The target is the thiol:disulfide interchange protein from Bythopirellula.

Target sequence: MRLALGLLLLIAIAGCQPSAKQAVYTVPNYNPEADPAVDLAMTVKRAQAENKRIILQVGGEWCQFCHRLDAFIRETPSVAEGMREGFLIMKVSYTQGQNENTEFLGQFPTVAGYPHWYVLESDGTLLHSQDTSKIQKGNSYSEDKLLAFIKKWKP

Starting minibinder sequence: DEDKALLREFKKAQRQFERFLREVEKLGYEGNPKFRFYLRKFKKYLRKAKRLVRLAEKKGPKYFHRIESLLHAAQGYADFLLDAIDEIEAQ

Folding the sequences together gives this model.
């Protein structure tokens, strides 16, 4: 008989559910103690069920442009809707000095800065490595460039 | 009140993971490299979660976010262990 463990962890494991009007973050925080291999396995299951692609958003709580990207998506309805329709976003913590998640991140191309986006197929296969500085505008982000990104990379 | 309820759920999860660990170790599949790796990771996260649950009992809900992350990681490796067990037993 198999061990029947998972049914009794509902509150702790159910986690954060985002608003239906917003982009969907399967991992909404940069937590250095989280395990991104576990998080990706969960996100792949959901992406396959919902026919969505996955964005790994690499960064940290120390990262100002990471927070600005989240705010821009949240506050720009066209981008929020496009991200919600096409993608699940999974945050991956990396902090210079702590170097958490180096083994996990080592399977992907190196990054020039943060935040960084890896676009994955619903099964976790890498499709694209996006330098998010290319979608910036001033101290924030470009709606037009983000909409073009969404059009190109959504399933 | 919500904090006490959530802490009770964390303790409940912790006890279930401890039972799971005992059952999984009885199987004796440590010769399998995948099983051994997942078991090591599961034990690591469970140990960390147990430590933070004790801190949360004393110092309150500021640790709850970290406890959730650690229990989520432990659940993931428990699921990986179950998959590895299925693979071993299907051979």
């Amino acid at each position: 008989m198999r061990l029947a463990l998972g049914l009794l962890l509902l509150i702790a494991i159910a986690g954060c559910q985002p608003s239906a009007k917003q982009a969907v973050y399967t991992v909404p925080n940069y937590n250095p103690e989280a395990d991104p291999a576990v998080d990706l396995a969960m996100t792949v299951k959901r992406a396959q069920a919902e026919n969505k692609r996955i964005i790994l958003q690499v960064g940290g709580e120390w990262c100002q442009f990471c927070h600005r990207l989240d705010a821009f998506i949240r506050e720009t309805p066209s981008v929020a809707e496009g991200m919600r329709e096409g993608f699940l976003i999974m945050k991956v913590s990396y902090t210079q000095g702590q170097n958490e998640n180096t083994e996990f991140l080592g399977q992907f191309p190196t990054v020039a800065g943060y935040p960084h986006w890896y676009v994955l197929e619903s099964d976790g296969t890498l499709l694209h490595s996006q330098d998010t500085s290319k979608i910036q505008k001033g101290n924030s982000y470009s709606e037009d460039k983000l909409l073009a990104f969404i059009k190109k990379w959504k399933p | 009140d919500e904090d006490k309820a959530l802490l009770r759920e964390f303790k409940k999860a912790q006890r279930q993971f401890e039972r799971f660990l005992r059952e999984v170790e009885k199987l004796g599949y440590e010769g399998n490299p995948k099983f051994r790796f997942y078991l090591r990771k599961f034990k690591k996260y469970l140990r960390k979660a147990k430590r933070l649950v004790r801190l949360a009992e004393k110092k309150g809900p500021k640790y709850f976010h970290r406890i959730e992350s650690l229990l989520h990681a432990a659940q993931g490796y428990a699921d990986f262990l179950l998959d590895a067990i299925d693979e071993i037993e299907a051979q």

All structures and binding effects here are computed predictions, so experiments might tell a different story.

Introducing E68H into the binder increases its predicted affinity for the target. The original Glu68, on the binder's third helix, only grazes the target's Ala12, while histidine rests against Ile11 and Ile13 on either side of it. A largely uncharged ring is plausibly a better neighbor than a carboxylate for this greasy stretch. This candidate becomes the parent sequence, the one that further mutations are made on and compared with.

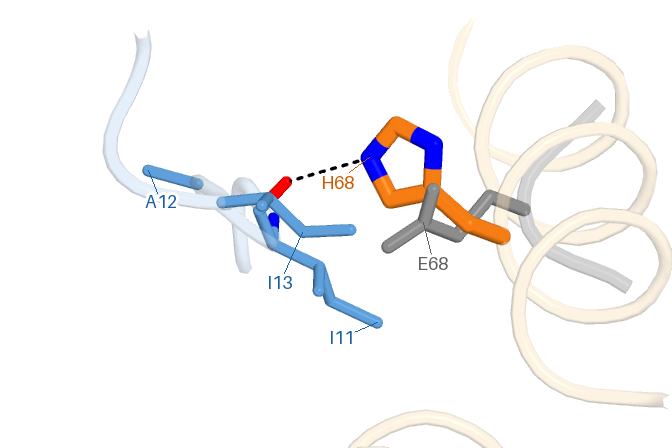
E68H beside the target's Ile11, Ala12 and Ile13, with the old side chain in gray, the new one in orange and target residues in blue. Here and below, any dashes link polar atoms that lie close in one sampled model; the text counts only contacts that most of the models share.

Together, K59E and A73N greatly improve predicted binding. Position 59, on the second helix, has no lasting contact with the target as lysine or glutamate. On the third helix, Ala73 only brushes the target's Asp35 and Val38, whereas Asn73 sits against Asp35 and hydrogen bonds to the backbone of Glu33 and Asp35. The binder's Phe80 also gains contact with the target's Ala37. An amide gripping exposed loop backbone is an appealing explanation, but the effects of the mutations cannot be separated here. Both join the parent sequence.

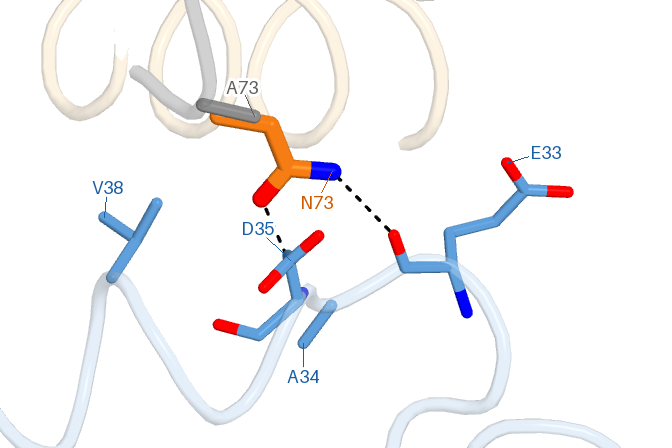
A73N with the target's Glu33, Ala34, Asp35 and Val38.

For R66F, predicted affinity shows a steep decline from the parent sequence. Arg66, on the third helix, forms a salt bridge with the target's Glu33. With phenylalanine there, the binder cannot be placed reliably on the target, so its new contacts are unknown. The likely cost is the loss of a positive partner for an acidic loop residue. Arg66 stays.

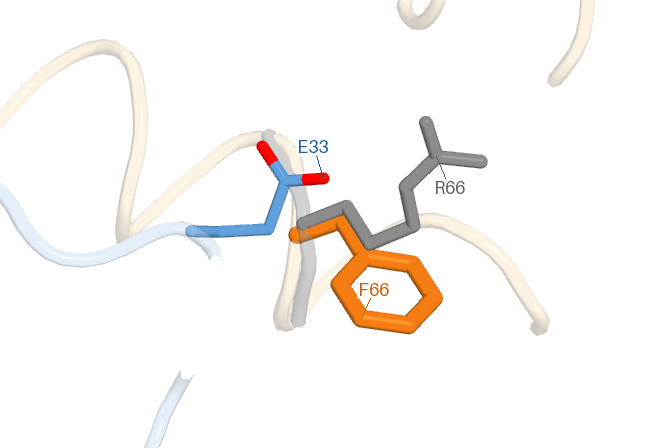
R66F laid onto the parent's pose, next to the target's Glu33.

With A13V, predicted binding stays about where it was. Ala13, on the first helix, lightly touches the target's Ile11 and Ile13, and valine manages only a faint contact with Ile11. The extra hydrophobic bulk apparently finds nothing to fill, and the parent sequence keeps alanine.

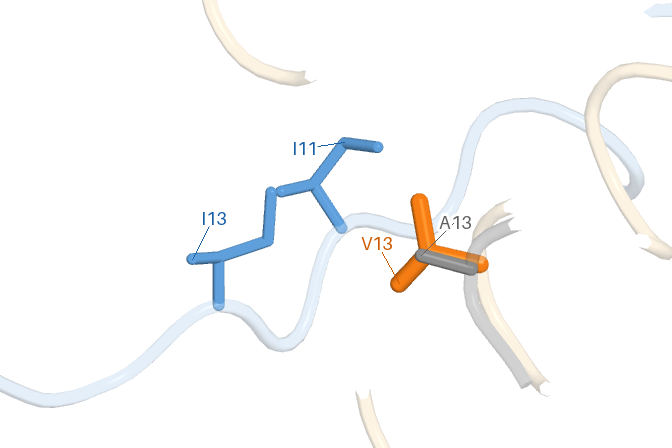
A13V near the target's Ile11 and Ile13.

Putting K41E into the binder sharply decreases its predicted affinity. Lys41 reaches from the second helix to form salt bridges with the target's Asp35 and Glu103. The glutamate candidate has no dependable bound arrangement to inspect, but reversing the charge would be expected to turn attraction to those carboxylates into repulsion. The mutation is dropped.

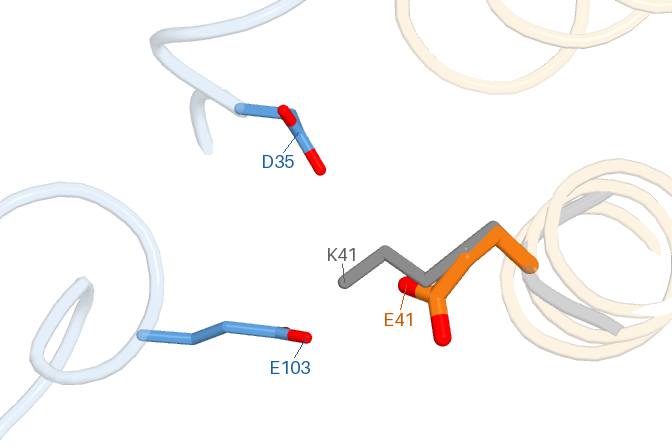
K41E overlaid on the parent's pose, with the target's Asp35 and Glu103.

G76P severely weakens binding in the prediction. Gly76 lies within the third helix, just skimming the target's Val38, and the proline candidate yields no trustworthy complex. Proline adds bulk and lacks the backbone NH needed for helical hydrogen bonding, so it could crowd the target, distort the helix or do both. Glycine is retained.

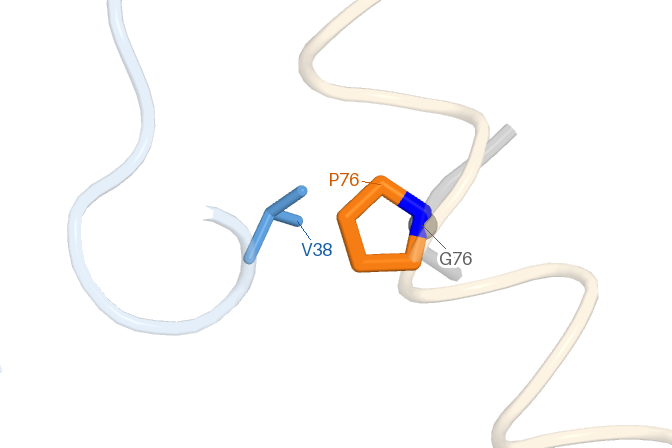
G76P placed on the parent's pose beside the target's Val38.

The affinity forecast for N73D is a large drop from the parent sequence. The binder's Asn73 lies against the target's Asp35 and hydrogen bonds to the backbone of Glu33 and Asp35, while aspartate leaves the binder's placement uncertain. The side chains are almost the same shape, which points to chemistry as the cause. Aspartate has no amide NH2 to donate to backbone carbonyls, and it would bring a negative charge up to an already acidic loop. Asn73 remains.

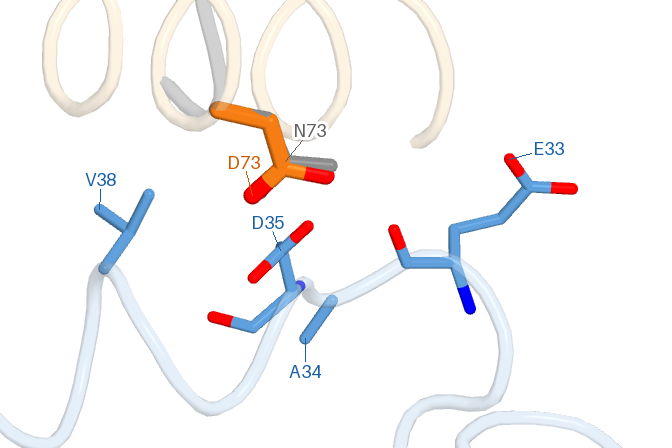
N73D superimposed on the parent's pose, with the target's Glu33, Ala34, Asp35 and Val38.

As for V24F, modelled binding hardly moves. Val24, on the first helix, makes a glancing contact with the target's Leu5, and the larger phenylalanine settles against the target's Leu3. This hydrophobic pairing looks reasonable but brings no evident benefit, so it is not carried forward.

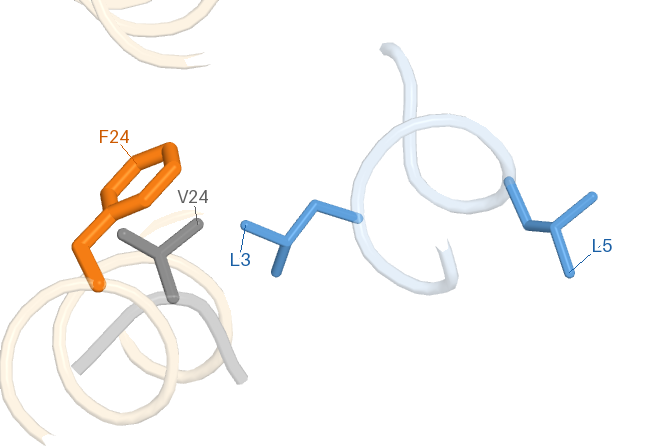
V24F alongside the target's Leu3 and Leu5.

Introducing G76V greatly lowers the binder's predicted affinity. Where Gly76 sits in light contact with the target's Val38, valine gives no convincing docked structure. Since valine and proline both fare badly, the simplest shared explanation is space: the third helix may approach the target too closely here to fit either side chain. The parent sequence again keeps glycine.

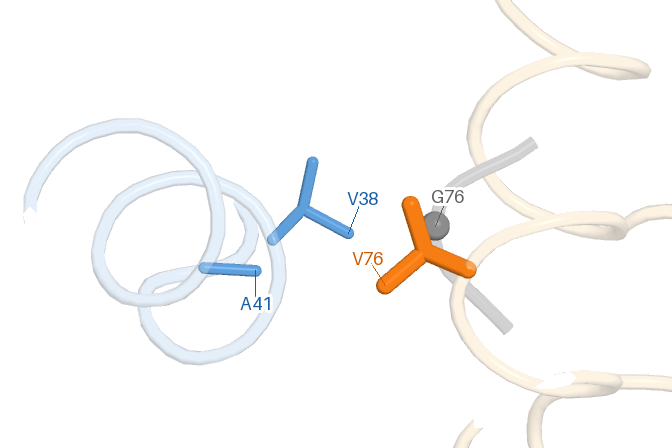
G76V laid onto the parent's pose, near the target's Val38 and Ala41.

The combination of F80K and L82M weakens predicted binding by a wide margin. Both positions are on the third helix. Phe80 covers the target's Ala37, Val38 and Ala41, whereas lysine only skims the alanines. Leu82 contacts the target's Arg2 and Leu5 and has a backbone hydrogen bond with Arg2, while methionine keeps just the Leu5 contact. Replacing an aromatic ring with a charge on a nonpolar patch could be costly, but so could losing Arg2, and this candidate cannot tell them apart. Neither mutation is kept.

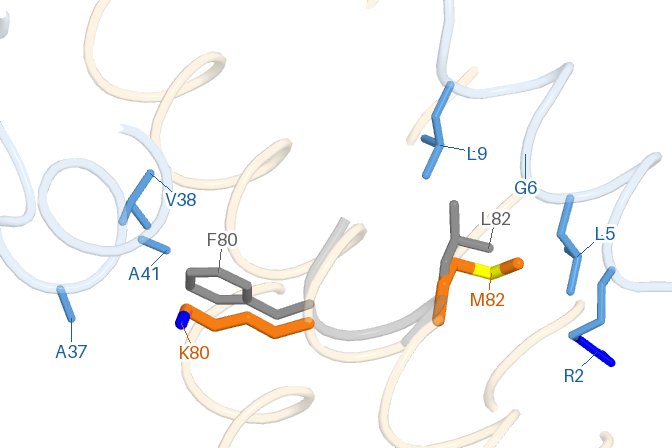
F80K and L82M with target residues including Arg2, Leu5, Ala37, Val38 and Ala41.

For F20M, computed affinity shows no real departure from the parent sequence. Phenylalanine and methionine at this first-helix position both lean on the target's Leu9. A flexible hydrophobic chain seems to serve about as well as a ring, and Phe20 stays in place.

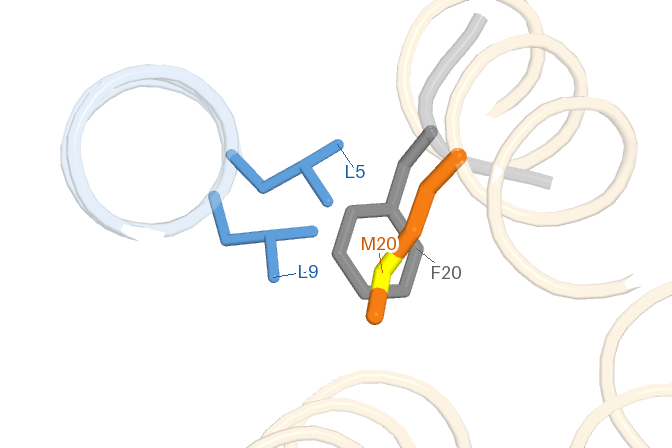
F20M next to the target's Leu5 and Leu9.

With L6Q, predicted binding holds roughly steady. Leu6, near the start of the binder's first helix, has no persistent contact with the target, and glutamine only just reaches the target's Gly15. Going from nonpolar to polar probably matters little this far out on the edge. The mutation is left behind.

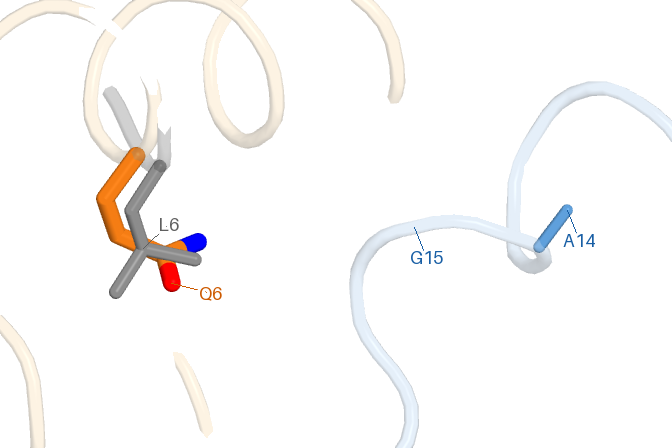
L6Q near the target's Ala14 and Gly15.

Bringing F20Y into the binder leaves its predicted affinity essentially unchanged. Tyrosine keeps phenylalanine's contact with the target's Leu9 and adds Leu5. Elsewhere, the binder's His68 now meets the target's Cys16 and hydrogen bonds to its backbone. The contacts do not explain why these additions bring no gain, and the parent sequence stays as it is.

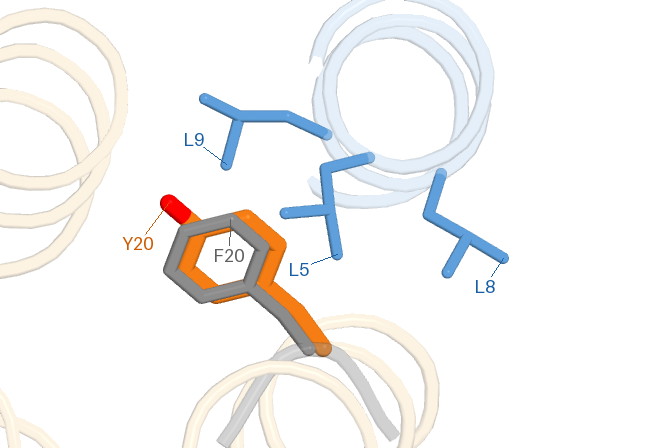
F20Y with the target's Leu5, Leu8 and Leu9.

S69T improves predicted binding. Ser69, on the third helix, hydrogen bonds to the target's Asn31. Threonine preserves that bond and also nestles against the target's Glu33 and Ala34, while the binder's Arg66 adds close contact with its salt-bridge partner, Glu33. Threonine is serine with an extra methyl group, which appears to tighten the fit against the loop without sacrificing the hydroxyl. This candidate becomes the new parent sequence.

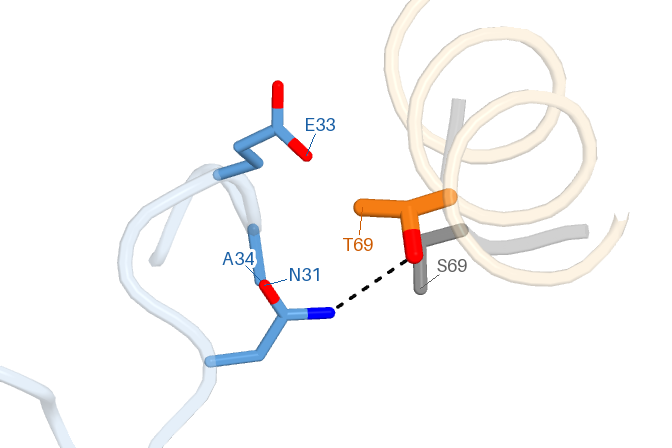
S69T beside the target's Asn31, Glu33 and Ala34.

The expected affinity of E23H is about level with that of the parent sequence. Glu23, on the first helix, makes no sustained contact with the target, while histidine lies against the target's Leu5. As at binder positions 20 and 24, extra contact with this N-terminal stretch seems to count for little. Glu23 is kept.

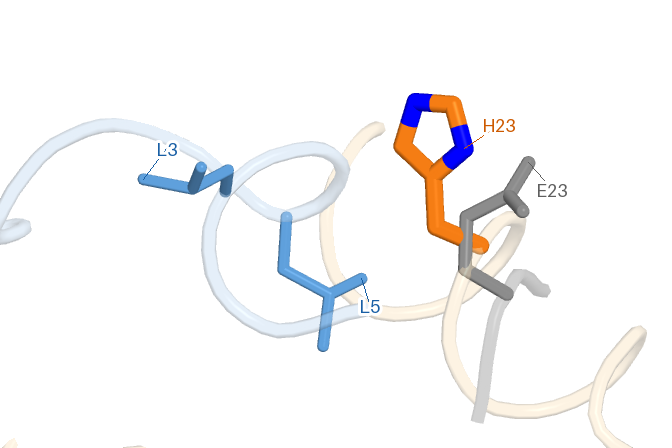
E23H near the target's Leu3 and Leu5.

With Y77R, predicted binding more or less stays put. Tyr77, on the third helix, hydrogen bonds to the target's Asp35 and rests against both Asp35 and Val38. Arginine keeps the Val38 contact and forms a salt bridge with Asp35. Meanwhile, the binder's Lys41 gives up its own bridge to Asp35 and pairs with the target's Glu103. The charges appear to have changed partners for no net gain, and tyrosine stays.

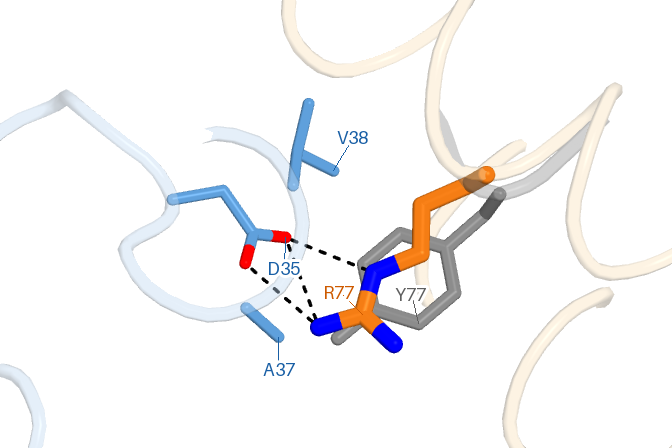
Y77R with the target's Asp35, Ala37 and Val38.

The best design overall carries E68H, K59E, A73N and S69T. It is predicted to bind far better than the starting minibinder, and its interface is modelled with confidence.

Final sequence: DEDKALLREFKKAQRQFERFLREVEKLGYEGNPKFRFYLRKFKKYLRKAKRLVRLAEKEGPKYFHRIHTLLHNAQGYADFLLDAIDEIEAQ

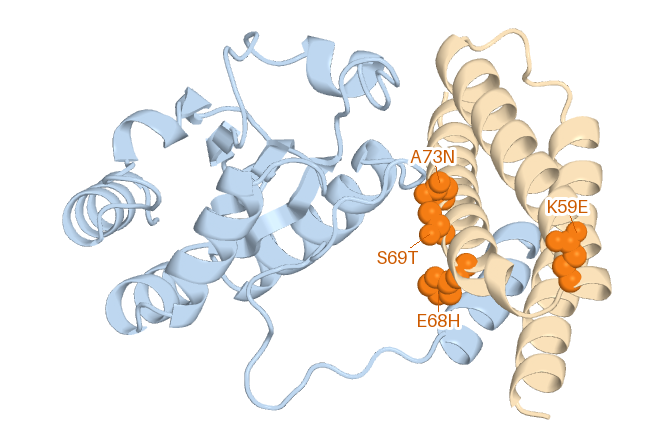
The whole final complex, with the target in pale blue, the binder in pale orange and the side chains changed by K59E, E68H, S69T and A73N as orange spheres.

For this target, the predictions favor a binder that lays one helix along the acidic loop from Asn31 to Asp35 and the helical surface just after it. Facing the loop, they favor positive charges and hydrogen bond donors. The binder's Arg66 pairs with the target's Glu33, Thr69 offers a hydroxyl to Asn31 along with a little extra bulk, and Asn73 presents a neutral amide to the loop backbone. The target's Asp35 is the hub, met by the binder's Lys41, Tyr45, Asn73 and Tyr77, with arginine an acceptable alternative at position 77.

Against the target's helix, the preferred arrangement has tiny Gly76 near Val38 and the broad nonpolar ring of Phe80 over Ala37, Val38 and Ala41, although position 80 is never changed alone. The binder's His72 also hydrogen bonds to the target's Asp39, and its Phe37 contacts the target's Glu103, but their importance, like that of Tyr45, is untested.

The predictions argue against acidic residues at binder positions 41 and 73, trading the charge of Arg66 for an aromatic ring, proline or valine at position 76, and the F80K and L82M pair. First-helix mutations facing the target's hydrophobic N-terminal stretch make little difference. E68H does improve predicted binding when it meets that stretch, yet none of those N-terminal contacts features in the final interface. What the predictions favor most consistently is complementary charge, hydrogen bonding and a close fit around the target's Asp35.